The surface this nanobody covers belongs to a protein adenylyltransferase from Methanoregula, and the sequence used may be just one domain of it. A helical face, rich in nonpolar and aromatic side chains, lies beside strands and loops that carry several charges. The binder meets it with framework residues and with its variable loops, the CDRs. All structures and binding outcomes described here come from computation, not from experiment.

Target sequence: MVRLKSLKGELAARYDVREIGIFGSVARGENDPGSDIDLLVEFGSRADLLTYIGLWQYLEDSFGMKIDLVSKGGLRSEMRDAVMQDVVYV

Starting nanobody: QVQLVESGGGSVQAGGSLRLSCAASGSVSGILGQGWFRQAPGKEREGVAALDFDTGSTYYANSVKGRFTVSLDNAKNTVYLQMNSLKPEDTALYYCAAIVREGRDDYRPSLPLYWGQGTQVTVSA

In silico complex, binder last:
Amino acid sequence: MVRLKSLKGELAARYDVREIGIFGSVARGENDPGSDIDLLVEFGSRADLLTYIGLWQYLEDSFGMKIDLVSKGGLRSEMRDAVMQDVVYV
Amino acid sequence: QVQLVESGGGSVQAGGSLRLSCAASGSVSGILGQGWFRQAPGKEREGVAALDFDTGSTYYANSVKGRFTVSLDNAKNTVYLQMNSLKPEDTALYYCAAIVREGRDDYRPSLPLYWGQGTQVTVSA
């Protein structure tokens, strides 16, 4: 949470991030051994596939661990409610 | 699981051409998109080109537009990067990346990102 919050300005400037949050077991306080960190991102209109992959690598480098990065626009409607219930925005 | 193997790197003089290949194996039917990234010594990894498998849309960094072309051979599960009019500043380790859908639709949304090990491109003046 704190590290992600400290990056927020750069994420907006470099990667066109409008919103970013944590969901899944880390957001619920149910850490699993070997679990990736699940992040939900909403991009602005300038983002493309290079932006998405680039941000993913940037976050893995910044956190030093595996990240599951999910774009909000890429969520299927049947999964959206479950993710939005868990997510904690920064 | 998906494995990505890059090939086609090498040394050329400025103005030359190279074609990189990124062959995918494993659970390849789930691939949603593939891209090429590069990292020069002392620099951060940067995006070069990408292909969206659903739409066929291509994306390029401004520094390579008009010189590089990304394409897909579905029969071989291979994405190519054709690099023309190469410049010394194109010297870098080139990586292939893929975003893959794994699991069932009712599974938590997870789109694993896979990387190849990289292939070196060196462009001499």
């Amino acid at each position: 949470m704190v590290r992600l919050k400290s990056l927020k300005g750069e994420l907006a400037a470099r990667y066109d991030v409008r919103e970013i949050g944590i969901f899944g077991s880390v957001a619920r306080g149910e850490n699993d051994p070997g679990s990736d960190i699940d992040l939900l991102v909403e991009f602005g209109s300038r983002a493309d596939l290079l932006t998405y992959i680039g941000l993913w690598q940037y976050l893995e480098d910044s956190f030093g661990m595996k990240i599951d990065l999910v774009s909000k626009g890429g969520l299927r409607s049947e999964m959206r409610d479950a993710v939005m219930q868990d997510v904690v925005y920064v | 699981q998906v494995q990505l193997v890059e090939s086609g790197g090498g040394s050329v003089q400025a103005g030359g051409s190279l074609r990189l290949s990124c062959a995918a194996s494993g659970s390849v039917s789930g691939i949603l998109g593939q891209g090429w990234f590069r990292q020069a010594p002392g620099k951060e990894r940067e995006g070069v080109a990408a292909l969206d498998f659903d739409t066929g849309s291509t994306y390029y960094a401004n520094s390579v537009k008009g010189r590089f072309t990304v394409s897909l051979d579905n029969a071989k599960n291979t994405v190519y990067l054709q690099m023309n009019s190469l410049k010394p500043e194109d010297t870098a380790l080139y990586y292939c990346a893929a975003i893959v859908r794994e699991g069932r639709d009712d599974y938590r949304p997870s789109l694993p990102l896979y990387w190849g090990q990289g292939t070196q491109v060196t462009v001499s003046a």

Numbering runs sequentially along each chain and follows no antibody scheme. At the outset, the binder's framework residues Phe37 and Trp115, with Ala50 and Tyr59 of CDR2, cover a helical stretch of the target that includes Leu49, Leu50, Ile53 and Gln57. CDR3 extends the footprint to the target's Trp56, Met79 and Asp38. Each step makes one or more swaps in the binder and is compared with the template, meaning the best design so far.

The first step combines Gly33Arg in CDR1, Tyr59His in CDR2 and Ile99Asn in CDR3, and predicted binding is weaker. In the template, Gly33 grazes the target's Leu49, Tyr59 lies against its Asp48, Leu49 and Leu50, and Ile99 rests on its Tyr52 and Ile53. The variant cannot be placed on the target with confidence, so its contacts are unknown. Putting more polar groups against a greasy surface is a plausible cost, but no one swap can be blamed.

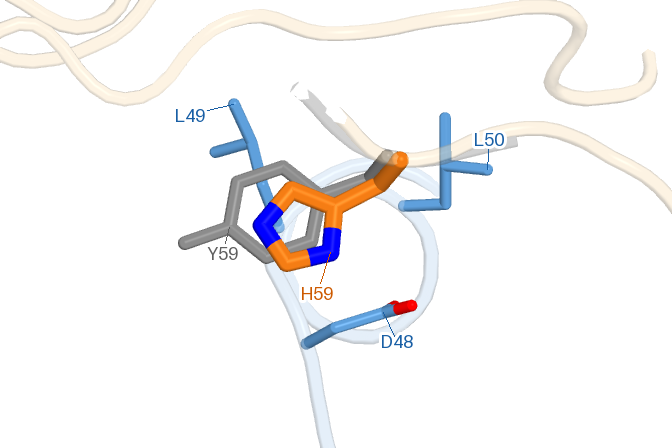
Tyr59His beside the target's Asp48, Leu49 and Leu50, with the old side chain in gray, the new one in orange and target residues in blue. Throughout, dashed lines are the polar contacts of just the one model drawn; a bond that most other predictions lack is treated as absent in the text.

Gly33Met, on its own, is predicted to be harmless but no improvement. Methionine reaches across the target's Leu49 and Tyr52, where glycine hardly made contact. There seems to be room for a flexible nonpolar side chain, though added contact need not mean added affinity.

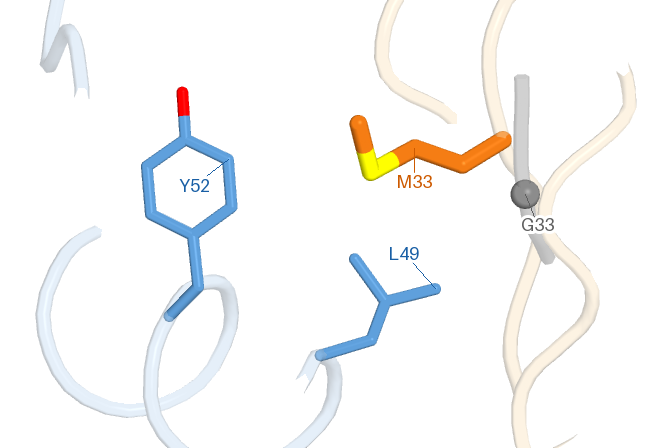
Gly33Met with the target's Leu49 and Tyr52.

With Ile99Val, Tyr107Val and Ser110Asn, all in CDR3, predicted affinity stays about level. The shorter Val99 keeps the target's Ile53 but gives up Tyr52. Position 107 only brushes the target's Met79 either way, and Asn110 loses serine's faint contact with its Asp68. Elsewhere, the binder's Arg108 gains a salt bridge to Asp68 while its Glu44 nears the target's like-charged Glu10, so small effects may cancel.

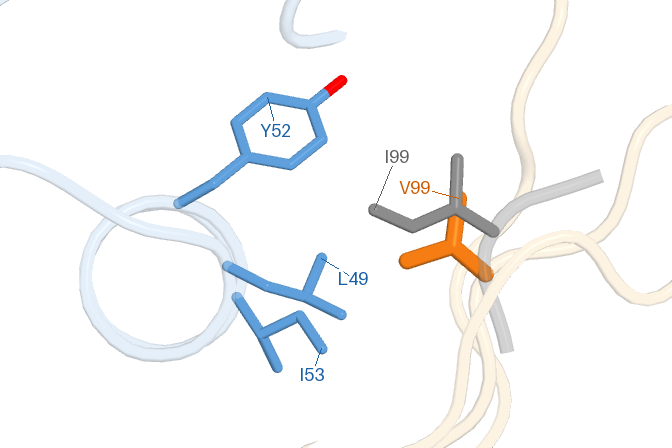
Ile99Val with the target's Leu49, Tyr52 and Ile53.

Tyr59Arg is expected to hurt. It removes the ring that lies over the target's Asp48, Leu49 and Leu50, and no reliable bound arrangement emerges. Arginine might look like a partner for Asp48, but this result, like the step containing histidine, suggests that tyrosine's broad, uncharged face suits the spot better.

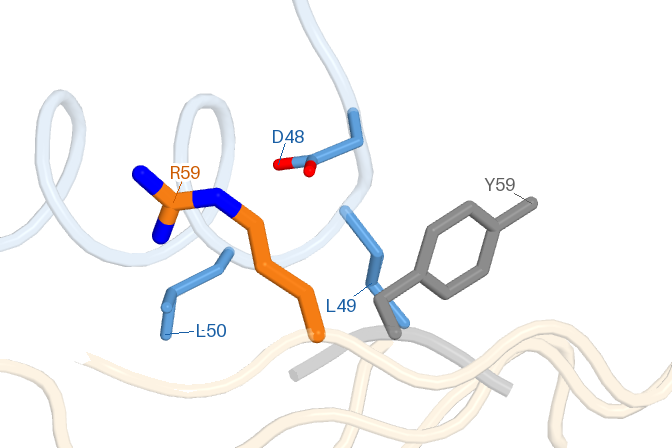
Tyr59Arg with the target's Asp48, Leu49 and Leu50.

Pro112Arg, in CDR3, brings a large predicted gain. Proline only skims the target's Trp56, whereas arginine forms a salt bridge with Asp36 in a target loop. The binder's neighboring Leu113 picks up the target's Gln57, although Tyr59 slips off the target's Leu50. The charge pair is the likeliest reason, and removing proline's backbone constraint may also let CDR3 settle. This design becomes the template.

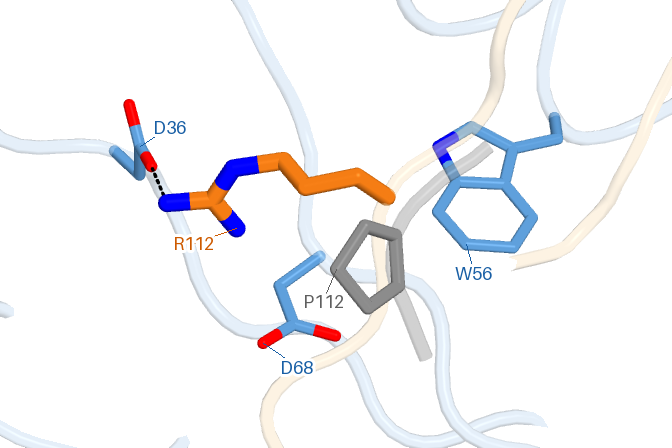
Pro112Arg with the target's Asp36, Trp56 and Asp68.

Next come Tyr107Ser, Arg108Tyr and Leu113Phe, and predicted affinity decreases sharply. Ser107 stays as peripheral as the tyrosine was. Tyr108 ends a close approach to the target's like-charged Arg28, sits on its Phe23 and Gly24, and hydrogen bonds to Arg28 and Asp86. Phe113 spreads from the target's Trp56 and Gln57 to Ile53, Glu60 and Lys66. These look like additions, but the binder's Phe37 loses the target's Leu50, and Trp115 loses both its contact with Ile53 and its hydrogen bond to Gln57. The bulky rings may be prying the framework off the helix, though their effects cannot be separated.

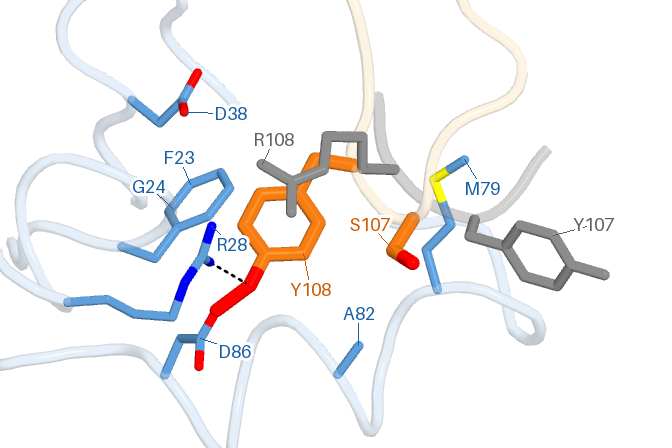
Arg108Tyr and Tyr107Ser with target residues including Phe23, Arg28, Met79 and Asp86.

Arg101Pro, Pro109Glu and Leu111Lys, all in CDR3, leave predicted binding much as it was. Pro101 removes a positive charge from near the target's Arg76. Lys111 keeps leucine's contact with the target's Trp56, hydrogen bonds to its Tyr52 and makes a backbone hydrogen bond to its Asp68. Glu109, however, gives up proline's fit against the target's Val70 and Met79 and only grazes Arg76, which may offset those additions.

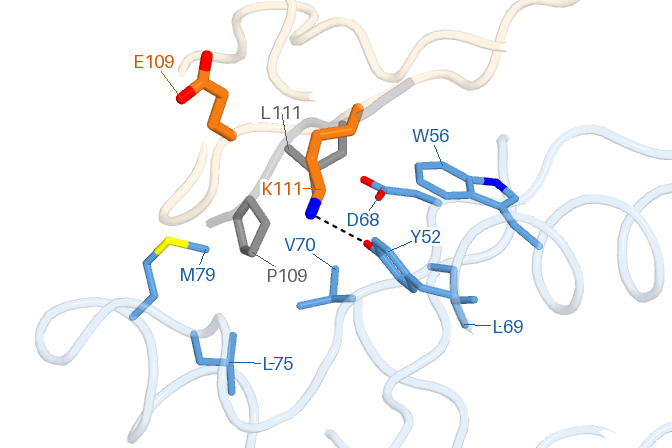
Leu111Lys and Pro109Glu with target residues including Tyr52, Trp56, Asp68, Val70 and Met79.

Leu111Met yields neither a predicted gain nor a loss. Methionine lies on the target's Trp56 as leucine does, and a backbone hydrogen bond to its Asp68 appears. One long nonpolar chain apparently serves about as well as the other against this ring.

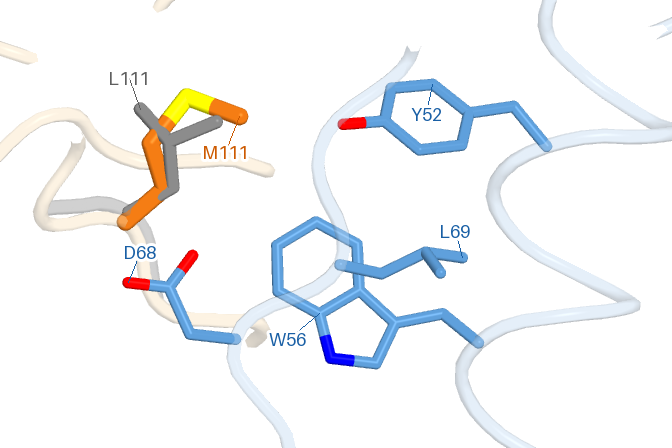
Leu111Met with the target's Tyr52, Trp56, Asp68 and Leu69.

The CDR3 trio Asp106Glu, Leu111Ile and Arg112Pro is predicted to be very harmful. Position 106 still just brushes the target's Met79, and Ile111 still rests on its Trp56. Restoring proline, however, removes the salt bridge to the target's Asp36, and the binder's Leu113 lets go of the target's Gln57. This mirrors the isolated Pro112Arg swap, making the lost arginine the probable main cause.

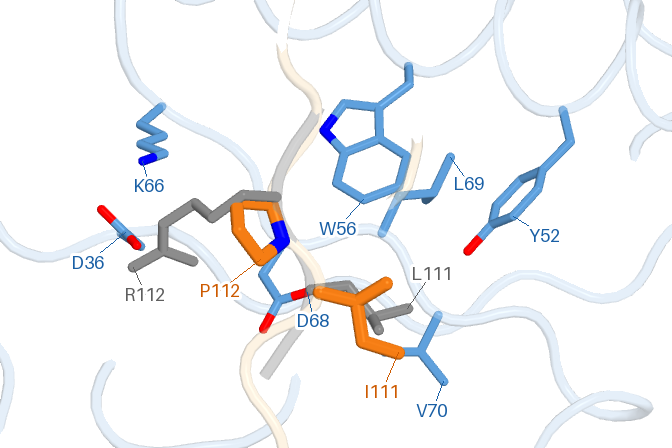
Leu111Ile and Arg112Pro with target residues including Asp36, Trp56 and Lys66.

After Pro109Tyr, predicted affinity is essentially unchanged. The new ring keeps the target's Met79 and trades its Val70 for Arg76, apparently an even exchange of one surface for another.

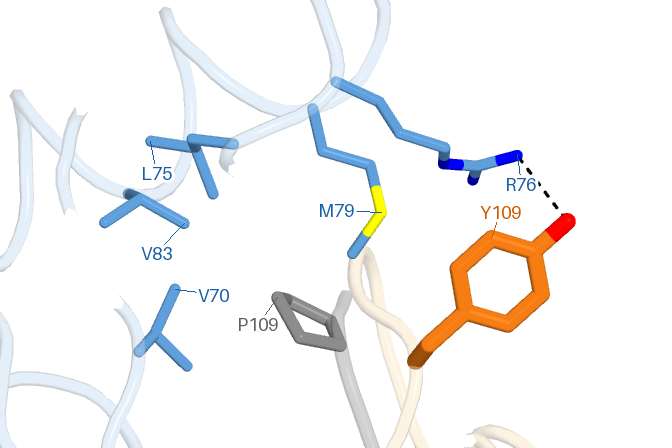
Pro109Tyr with target residues including Val70, Arg76 and Met79.

Leu51Met in CDR2, together with Tyr107Glu and Leu113Val, gives a predicted loss. Positions 51 and 107 have only glancing contacts before and after. Val113 keeps the target's Trp56 but no longer reaches Gln57, and the binder's Ile99 comes off the target's Ile53. Thinner coverage of the helix may outweigh a new salt bridge from the binder's Arg108 to the target's Asp68, although no swap is isolated.

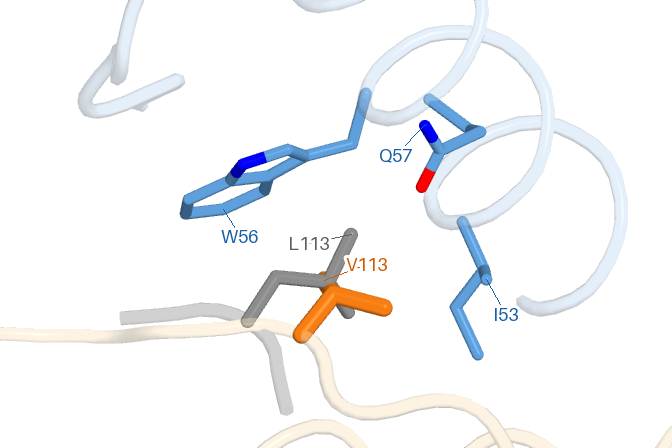
Leu113Val with the target's Ile53, Trp56 and Gln57.

Leu51Val, Asp106Ala and Tyr107Phe are together predicted to be harmless. Old and new side chains alike only skirt the target, position 51 near its Leu49 and the other two near its Met79. With so little contact at stake, tolerance is unsurprising.

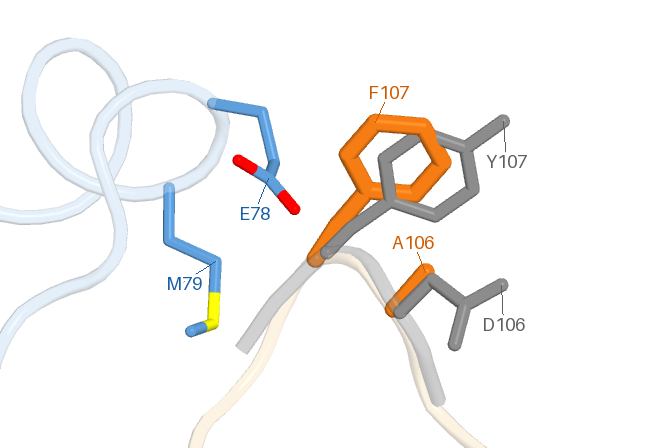
Tyr107Phe and Asp106Ala with the target's Glu78 and Met79.

Pro109Asp, Ser110Gly and Leu111Lys make predicted binding stronger. Asp109 leaves the target's Val70 and Met79 to form a salt bridge with its Arg76, which the earlier glutamate did not do. Gly110, like serine, lies lightly by the target's Asp68. Lys111 lays its hydrocarbon stem on the target's Trp56 and makes a backbone hydrogen bond to Asp68. The binder's Arg104 also pairs with the target's Asp36, and Leu113 gains the target's Ile53. Better charge matching in a more flexible loop is a reasonable reading, but the credit belongs to the set. All three swaps enter the template.

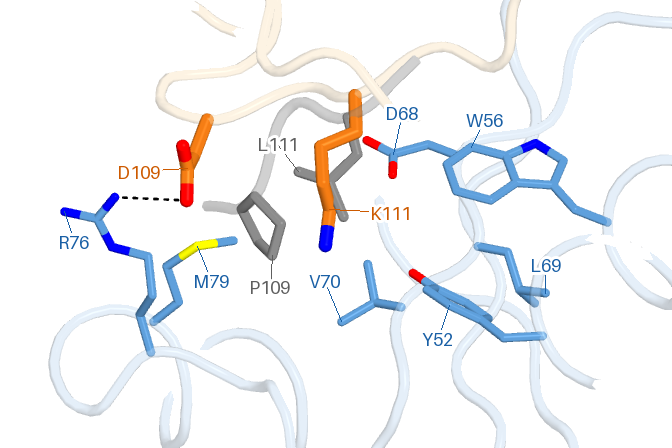
Leu111Lys and Pro109Asp with target residues including Trp56, Asp68 and Arg76.

Gly33Ala, Ile99Val and Tyr107Ser are expected to help. Alanine's methyl group settles on the target's Leu49, where glycine had no lasting contact. Val99 holds the target's Ile53 and Trp56 while releasing Tyr52, and Ser107 remains marginal. The binder's Arg104 switches from the target's Asp36 to its Glu78, although like charges also draw together, Arg104 with the target's Arg76 and Asp109 with its Asp68. A snugger fit on the helix is possible, but the contacts do not single out a cause. These swaps are carried into the template too.

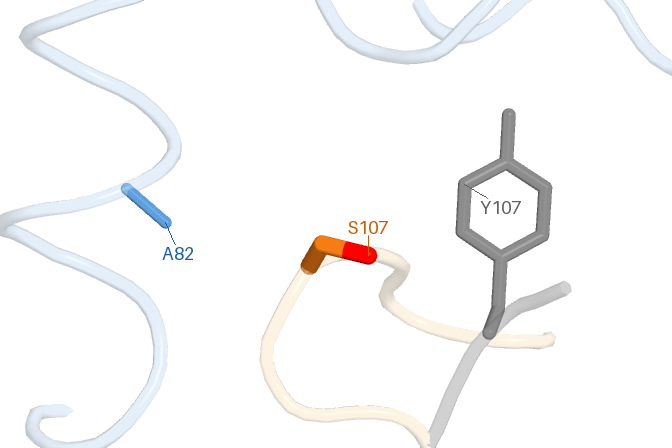
Tyr107Ser near the target's Ala82, with the old binder laid onto the new pose.

Predicted affinity decreases with Asp106Asn, Lys111Asn and Leu113Ile. Asn106 drifts clear of the target. Asn111 keeps the target's Trp56 and the backbone bond to Asp68, but lacks the hydrogen bonds that lysine makes in this template to the target's Tyr52 and Leu69 backbone. Ile113 retains Trp56 while losing Ile53 and Gln57. The binder's Arg104 trades the target's Glu78 for Asp38 and Asp68, which seems not to compensate for the losses at 111 and 113.

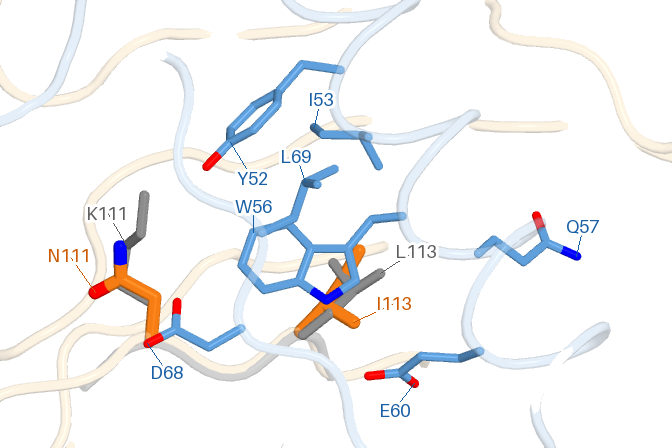
Lys111Asn and Leu113Ile with target residues including Tyr52, Ile53, Trp56, Gln57 and Leu69.

Leu51Met and Asp52Ser in CDR2, joined by Asp106Thr, make little difference to predicted binding. The first two positions stay at the fringe of the target's Leu49, and the third at the fringe of its Met79. The binder's Arg104 loses both its bridge to the target's Glu78 and its unfavorable approach to Arg76, changes that may balance.

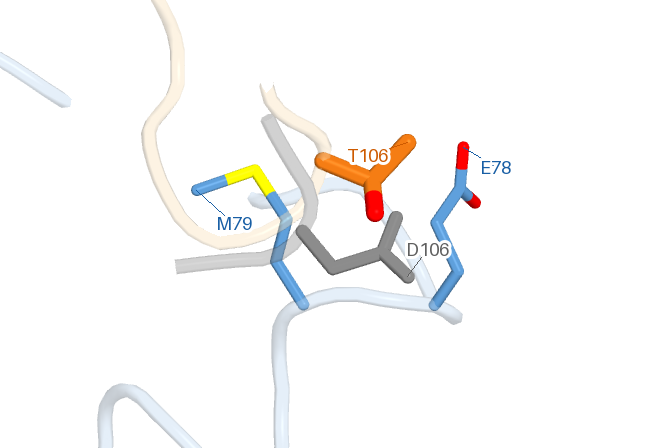
Asp106Thr with the target's Glu78 and Met79.

Leu113Ile, made alone, is predicted to be harmful. Isoleucine still touches the target's Ile53 and Trp56 but misses Gln57, and the bridge from the binder's Arg104 to the target's Glu78 disappears. The two side chains are isomers, so shape probably matters: isoleucine, like valine, branches next to the backbone, while leucine branches farther out.

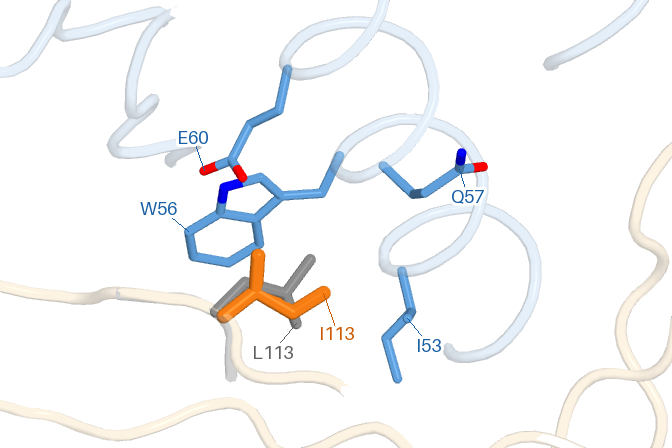
Leu113Ile with the target's Ile53, Trp56, Gln57 and Glu60.

Leu113Lys also produces a predicted loss. Lysine keeps the target's Trp56 and Gln57, hydrogen bonds to Gln57 and forms a salt bridge with Glu60. Yet it abandons the target's Ile53, and the binder's Arg104 and Asp109 lose their bridges to the target's Glu78 and Arg76. The new polar contacts apparently cannot replace leucine's nonpolar fit and the loop arrangement that accompanies it.

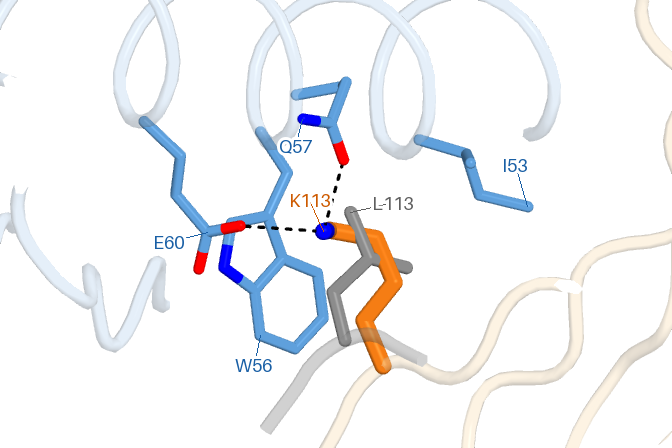
Leu113Lys with the target's Ile53, Trp56, Gln57 and Glu60.

The best design overall carries Gly33Ala, Ile99Val, Tyr107Ser, Pro109Asp, Ser110Gly, Leu111Lys and Pro112Arg. Its predicted binding is far stronger than that of the starting nanobody, and its interface is modelled with confidence.

Final nanobody: QVQLVESGGGSVQAGGSLRLSCAASGSVSGILAQGWFRQAPGKEREGVAALDFDTGSTYYANSVKGRFTVSLDNAKNTVYLQMNSLKPEDTALYYCAAVVREGRDDSRDGKRLYWGQGTQVTVSA

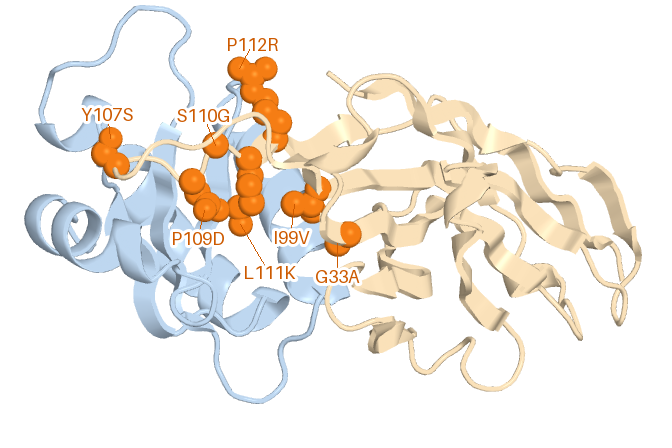
The whole final complex, with the target in pale blue, the binder in pale orange and side chains that differ from the start as orange spheres.

For this target, the predictions favor close, largely nonpolar coverage of the helix from Leu49 to Gln57. In the binder, that means keeping Phe37, Ala50 and Trp115, tyrosine at 59 and leucine at 113, with compact side chains such as Ala33 and Val99 fitting alongside. Position 111 suits a long chain lying on the target's Trp56, and lysine adds hydrogen bonds there.

Beside the helix, the predictions favor matched charges in CDR3. Arginine at 112, facing the target's Asp36, has the clearest support. Aspartate at 109 opposite the target's Arg76, with glycine at 110, is supported as part of a group, and the retained Arg108 bridges to the target's Asp36 and Asp38 in the final model. Binder positions 51, 106 and 107 appear tolerant. The predictions argue against proline at 112, arginine at 59, isoleucine or lysine at 113, and bulky additions to CDR3 that gain contacts while loosening the framework's hold on the helix.